Designing a nanobody against ClpS

ClpS is an adapter protein that delivers substrates to the ATP-dependent Clp protease, and the version targeted here came from Verrucomicrobiota. The site was a mostly helical surface beside a loop, with methionines set among polar and charged side chains.

Target sequence: MAFDNASSTLSSPLLEEKTELDEQLGTPWKVIVLNDPVNLMNYVVMVFKKVFGYNDTKATKHMMEVHEQGKSVLWVGEREQAENYAYQLQRWRLQTILEKDD

Starting nanobody: EVQLVESGGGVVQPGGSLRLSCAASGSISGVIAMAWYRQAPGKQRELVALIVRDGDTWSADSVKGRFTISRVNAKDTVYLQMNSLRPEDTALYYCYMFLNRGGRYTSYWGQGTLVTVSS

Predicted structure:
């Protein structure tokens, strides 16, 4: 799982029960992919298309953001779905973090 | 090496139109995407629109319906048609090309052309 120290993305088990209602109604979560060695760019585009269903143009846009800015926000939404996307991206070996969208 | 030269920037009133042009010199074989970025004073540089090799386009929500990216034969020239301009579109506009040459990804940037939207 993509766990972090940049925001209060608490480990999923710690917060599952106590704050679920507040988090479902409150702050969305950003799924962020970090830069990786250049030779994986074709692979990165393929992963974005498979995980998010993005067309070639949108996947290329996100890959350009990773290349140029070191990271890209791939998706924003509910905590549980963001965790699911982060899990999938990590299974594809992409460096992935979650952040609260404050 | 690729050199990108933008033109078409200037001062225009709100509601007006401008067409930016970007001419590439050098070999553009392996081009994946051509794009326009902009950077407004005090803000981060942002992607405005892109066009991929097969002609499909994407544009940022803030300009969707107002700005159109296009290119002309041989893929040496890319345009940004800007309509219904607003003061918040004031920025330095950069041409950008992203290429894959033998498995190496390389980006090229123009010097920028200034667009000012004010009365």
């Amino acid at each position: 799982m993509a766990f972090d120290n940049a925001s209060s993305t608490l480990s999923s088990p710690l917060l599952e029960e106590k704050t679920e209602l507040d988090e479902q109604l409150g702050t969305p979560w950003k799924v962020i992919v970090l830069n990786d060695p250049v030779n994986l760019m074709n692979y990165v585009v393929m992963v974005f298309k498979k995980v998010f269903g993005y067309n070639d143009t949108k996947a290329t846009k996100h890959m350009m953001e990773v290349h140029e800015q070191g990271k890209s926000v791939l998706w924003v939404g509910e905590r549980e779905q963001a965790e699911n996307y982060a899990y999938q991206l990590q299974r594809w070996r992409l460096q992935t973090i979650l952040e609260k969208d404050d | 090496e690729v050199q990108l030269v933008e033109s078409g920037g200037g001062v225009v009133q709100p509601g007006g139109s401008l067409r930016l042009s970007c001419a590439a010199s050098g070999s553009i074989s392996g081009v994946i995407a051509m794009a326009w970025y902009r950077q407004a004073p005090g803000k981060q540089r942002e992607l405005v629109a892109l066009i991929v090799r097969d002609g499909d386009t994407w544009s940022a929500d803030s300009v969707k319906g107002r700005f159109t990216i296009s290119r002309v034969n041989a893929k040496d020239t890319v345009y940004l048609q800007m309509n219904s301009l607003r003061p918040e579109d004031t920025a330095l506009y950069y041409c950008y090309m992203f290429l894959n040459r033998g498995g190496r990804y390389t980006s090229y940037w123009g010097q920028g052309t200034l667009v000012t939207v004010s009365s």

All structures and binding outcomes here were computer predictions, not measurements. In the starting model, the nanobody's CDR2 loop lay against target T57, T60, K61 and M64, while CDR3 reached target M41, N42, M63, M64, H67 and E68. The binder's framework added contacts through Y37, L47 and W109. Each round applied script-chosen substitutions to the working design, meaning the best sequence so far.

Round 1 tried L50Q/Y105H. Binder L50, in CDR2, rested on target T57, K61 and M64, while Y105, in CDR3, touched target M41 and hydrogen-bonded to N42. Predicted binding was much weaker, and the nanobody could not be placed reliably. Lost hydrophobic contact at either position may have been responsible.

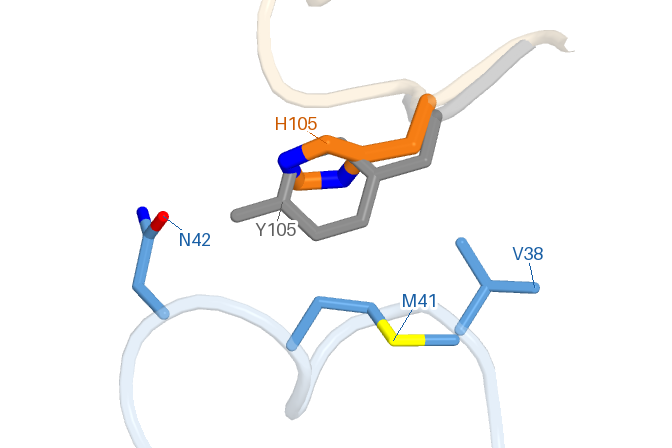
Y105H overlaid on the earlier pose near target V38, M41 and N42, with the old side chain gray, the new one orange and target residues blue. Only one of the repeated predictions is pictured each time, with dashes for its possible hydrogen bonds; some don't hold up in repeat predictions, and the text doesn't count them.

Round 2 made L50N alone, replacing the same leucine over target T57, K61 and M64. Predicted affinity decreased, and no dependable pose emerged. Leucine probably suited the methionine and the hydrocarbon stem of the lysine better than a polar amide did.

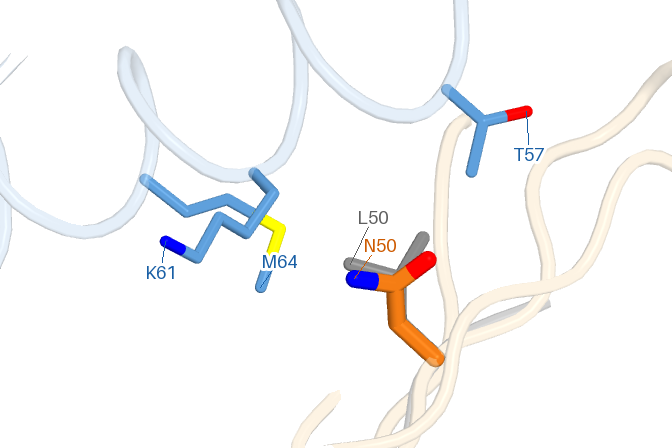
L50N overlaid on the earlier pose, with target T57, K61 and M64.

Round 3 combined D56G/Y96R. Binder D56, in CDR2, only grazed target T57, whereas Y96, in CDR3, lay against target M64 and E68 and hydrogen-bonded to the latter. The pair was computed to be unfavorable, leaving the binding position uncertain. Arginine's charge might complement E68, but perhaps could not make up for the lost ring; the glycine may also have contributed.

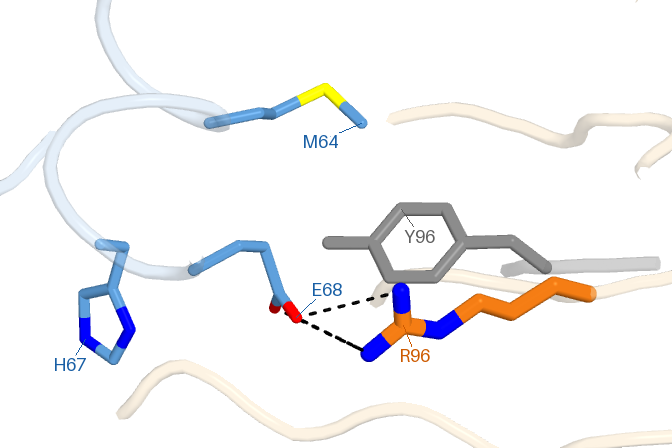
Y96R with target M64, H67 and E68.

In round 4, Y96F/F98E altered that tyrosine and its CDR3 neighbor F98, which covered target M63, M64 and H67. The modelled interface deteriorated sharply, with no clear pose remaining. Putting a carboxylate against two methionines was a likely cost, although position 96 also lost the hydroxyl that bonded to target E68.

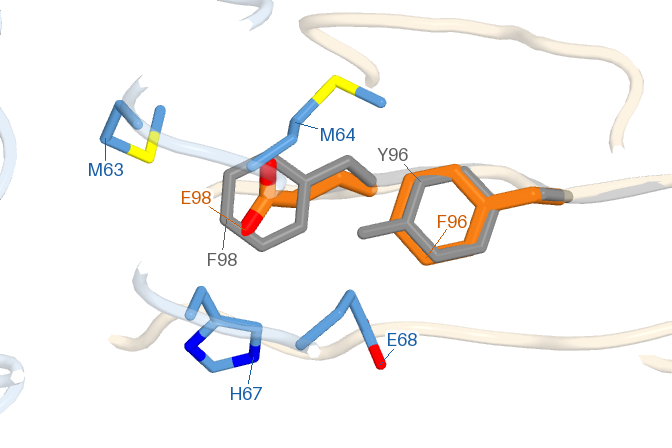
Y96F/F98E overlaid on the earlier pose, with target M63, M64, H67 and E68.

Round 5 exchanged the same two rings, over target M63, M64, H67 and E68, through Y96M/F98T. This was predicted to be very harmful, and the model found no convincing arrangement. Neither new residue was charged, suggesting that the shape or bonding of at least one original side chain mattered.

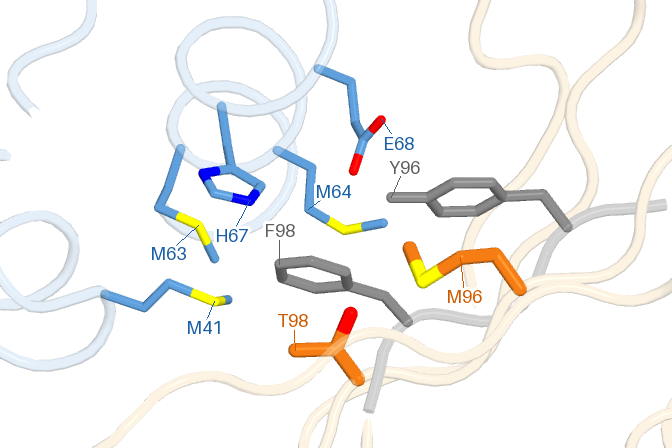
Y96M/F98T with target M41, M63, M64, H67 and E68.

Round 6 tested D56E, lengthening the binder aspartate that skimmed target T57. Predicted affinity was essentially unchanged, so the substitution was not kept. The glutamate gained a hydrogen bond to T57, but such a bond at an interface's edge may do little more than replace one with water.

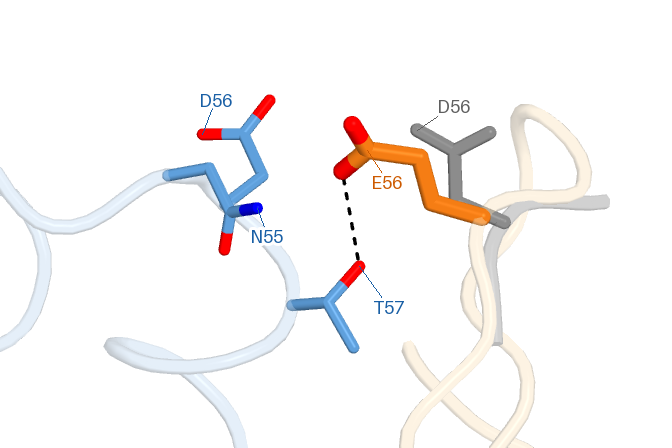
Binder D56E with target N55, D56 and T57.

Round 7 introduced Y96V alone, at the tyrosine contacting target M64 and E68. Predicted binding became far weaker, without a trustworthy pose. This isolated the importance of Y96: valine was probably too short to cover M64, and it had no hydroxyl to offer E68.

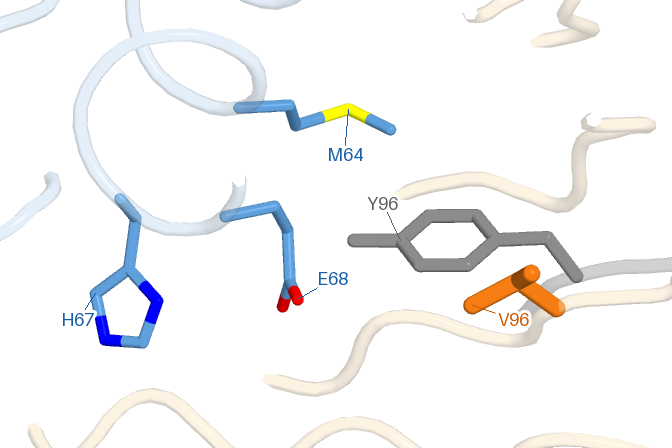
Y96V with target M64, H67 and E68.

Round 8 paired L50N/D56E, changing the binder leucine on target T57, K61 and M64 and the aspartate beside T57. Predicted affinity decreased greatly, and the nanobody's placement was unresolved. Losing leucine was again a plausible cause, but there were no reliable contacts to explain why the pair fared worse than L50N alone.

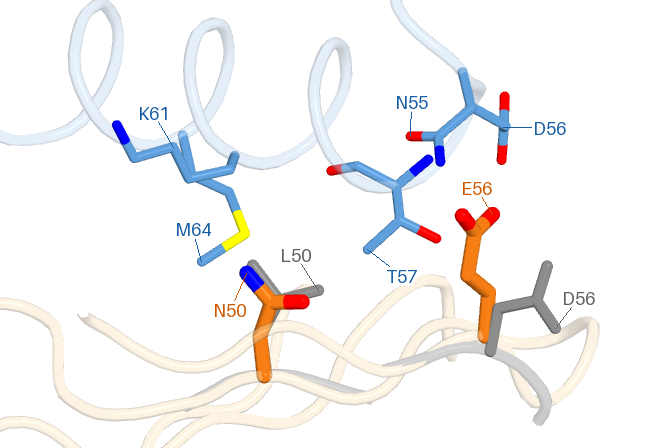
Binder L50N/D56E overlaid on the earlier pose, with target N55, D56, T57, K61 and M64.

Round 9 brought Y96H/G103S. Binder Y96 met target M64 and E68, while G103, also in CDR3, had no consistent partner. The combination was computed to be strongly unfavorable and yielded no credible pose. Histidine may have lacked tyrosine's reach, though the serine's share could not be separated.

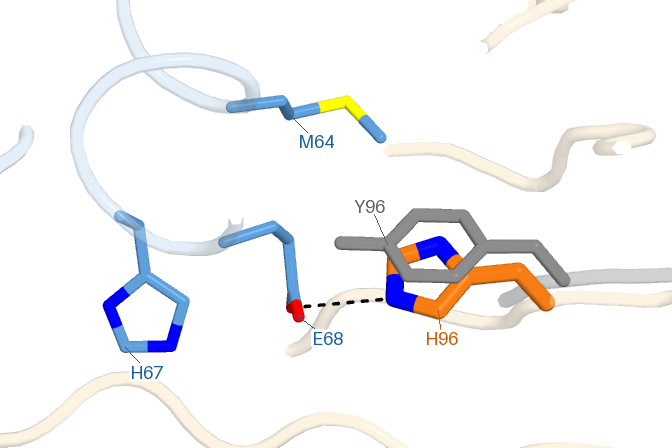
Y96H with target M64, H67 and E68.

Round 10, still on the starting sequence, made Y105R at the tyrosine that touched target M41 and bonded to N42. Predicted affinity increased, and this became the working design. R105 hydrogen-bonded to target N35 and lay along M41, M63 and H67. Binder I32 in CDR1, along with F98 and N100 in CDR3, also gained contact with M41, while L47 lost target K61 and L50 lost target T57. Arginine seemed to suit this mixed surface, its long stem covering the methionines and its polar tip reaching the loop.

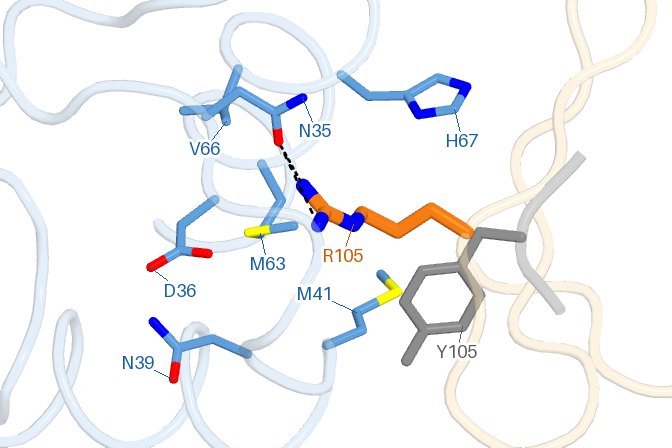
Y105R with target N35, D36, N39, M41, M63, V66 and H67.

Round 11 tried G103S alone. In the new working design, this glycine made a backbone-to-backbone hydrogen bond with target M41. The modelled interface deteriorated. Serine only brushed target L40, binder N100 lost a bond to target N42, and R105 lost its hold on target N35 and M63. Glycine's flexibility may have helped CDR3 position those neighbors.

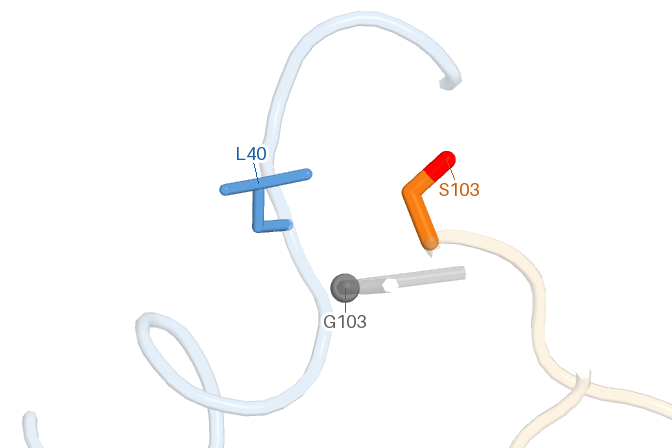
G103S with target L40.

In round 12, F98Y added a hydroxyl to the ring now surrounded by target M41, M63, M64 and H67. It was predicted to be severely harmful, and no pose could be assigned with confidence. This largely nonpolar spot probably offered the hydroxyl neither room nor a well-placed partner.

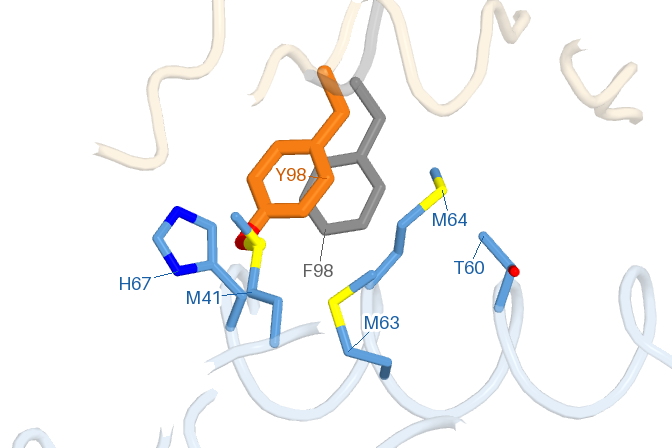
F98Y with target M41, T60, M63, M64 and H67.

Round 13 made N100T, where the binder asparagine touched target M41 and hydrogen-bonded to N42. The substitution was predicted to be harmless but brought no gain and was dropped. Threonine kept the M41 contact; binder L50 regained target T57, while G103 lost its backbone bond. The asparagine's bond to N42 appeared dispensable.

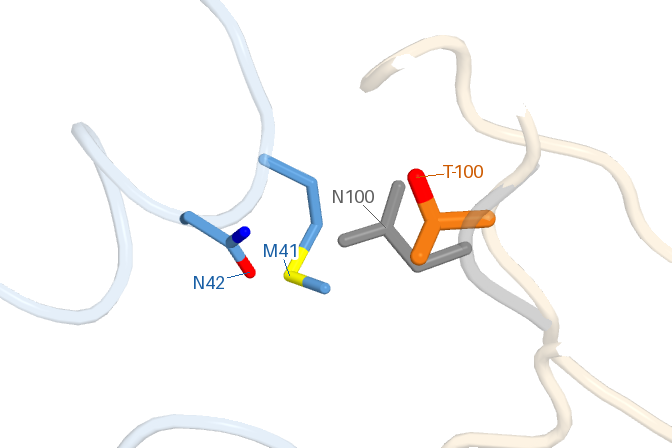
N100T with target M41 and N42.

Round 14 introduced A35W in CDR1, at an alanine in marginal contact with target M64. Predicted binding was much weaker, and the model did not settle on a pose. Tryptophan was probably too large for the space beside that methionine.

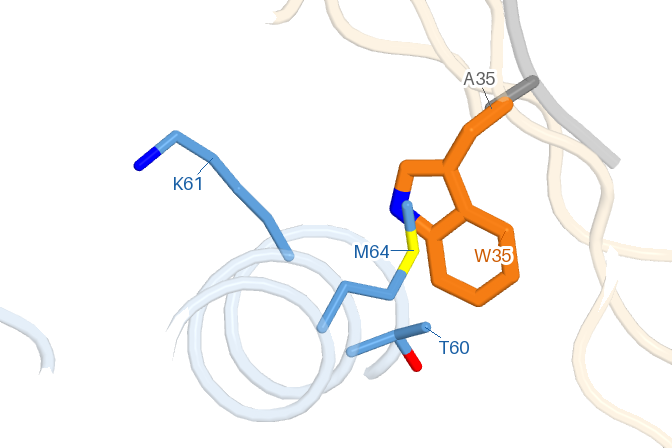
A35W overlaid on the earlier pose, with target T60, K61 and M64.

Round 15 tested D56T, at the binder aspartate lightly touching target T57. Predicted affinity held about level, and the working design stayed as it was. Threonine hydrogen-bonded to T57 and binder L50 regained contact there, while N100 and G103 lost their bonds to the target. As with glutamate, a bond to T57 brought no evident net benefit.

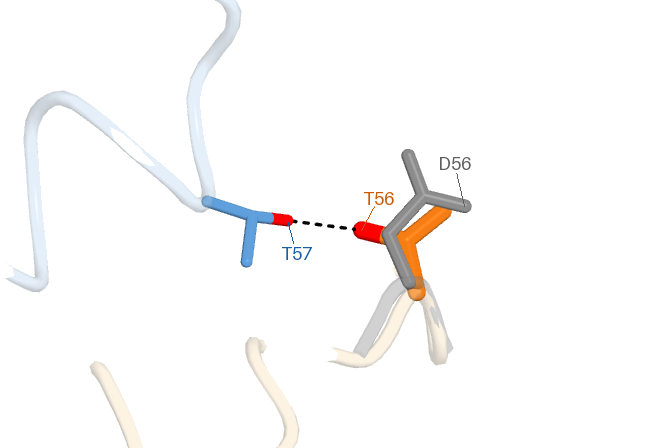
Binder D56T with target T57.

Round 16 made A35L, at the alanine just within reach of target M64. This was computed to be highly unfavorable, with no reliable placement. Leucine and tryptophan had now behaved alike despite their different shapes, suggesting that space here was too tight for extra hydrophobic bulk.

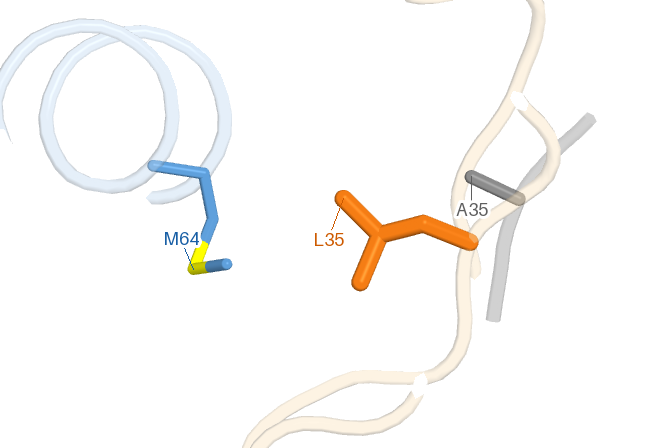
A35L with target M64.

Round 17 tried W58T in CDR2, replacing a tryptophan that leaned on target K61. The modelled interface deteriorated greatly. Threonine touched target T57 instead, binder L47 lost target M64, and G103 lost its backbone bond. The ring's contact with the lysine had apparently been removed without adequate compensation.

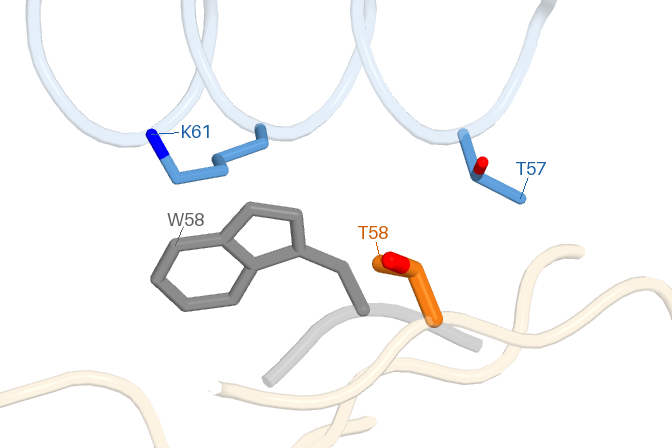
W58T with target T57 and K61.

Round 18 changed the same tryptophan on target K61 through W58D. Predicted binding was stronger, and the substitution joined Y105R in the working design. The aspartate made only glancing contact with target T57 and K61. Binder L47 regained K61 and L50 regained T57, but both left target M64, and G103 lost its backbone bond. These contacts did not clearly explain the gain. Attraction between the aspartate and the positive K61 was plausible, and would account for the contrast with neutral threonine.

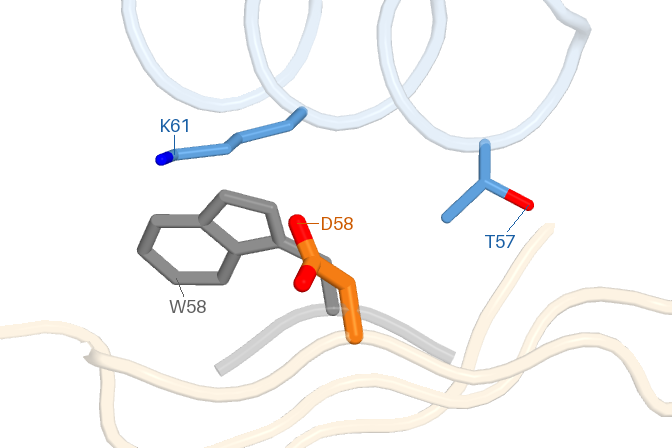
W58D with target T57 and K61.

Round 19 combined L99F/N100D in CDR3. Binder L99 had no persistent target contact, and N100 rested on target M41. The modelled interface improved, and both substitutions were kept. F99 still lacked a steady partner, D100 stayed on M41, and R105 gained a hydrogen bond to the backbone of target N39. The pair may have adjusted the shape of CDR3 around the arginine, but neither substitution could be credited alone.

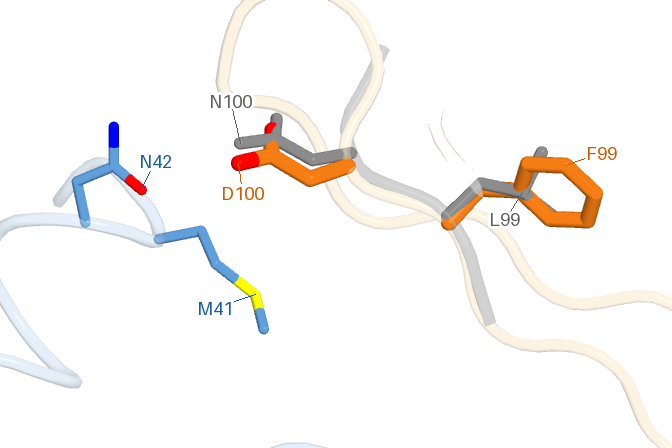
L99F/N100D with target M41 and N42.

The best design overall carried W58D/L99F/N100D/Y105R. Its predicted binding was far stronger than that of the start, although confidence in the modelled interface was only moderate.

Final sequence: EVQLVESGGGVVQPGGSLRLSCAASGSISGVIAMAWYRQAPGKQRELVALIVRDGDTDSADSVKGRFTISRVNAKDTVYLQMNSLRPEDTALYYCYMFFDRGGRRTSYWGQGTLVTVSS

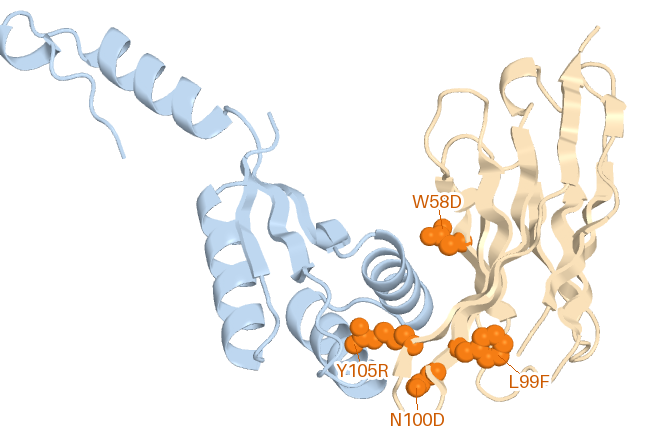
The whole final complex, with the target pale blue, the binder pale orange and side chains that differ from the start as orange spheres.

The predictions favored a binder that covered the target's methionines and met the polar residues around them with hydrogen bonds. At the center, that meant phenylalanine at binder position 98, against target M41, M63, M64 and H67, and tyrosine at 96, spanning target M64 and E68. Arginine at 105 linked the methionine patch to target N35 and N39. Binder I32, Y37, L47, V52, S107 and W109 supplied further contacts but were never varied.

Near target K61, the preferred binder residues were a hydrophobic leucine at 50 and an acidic aspartate at 58. F99 and D100 were favored as a pair, and binder position 56 tolerated glutamate or threonine without benefit. Binder D54 remained close to the like-charged target D56, a possible repulsion that went untested.

The changes to avoid, according to the predictions, were bulk at binder position 35, a polar amide at 50, threonine at 58, a small side chain at 96, even one added hydroxyl at 98, and serine in place of the glycine at 103.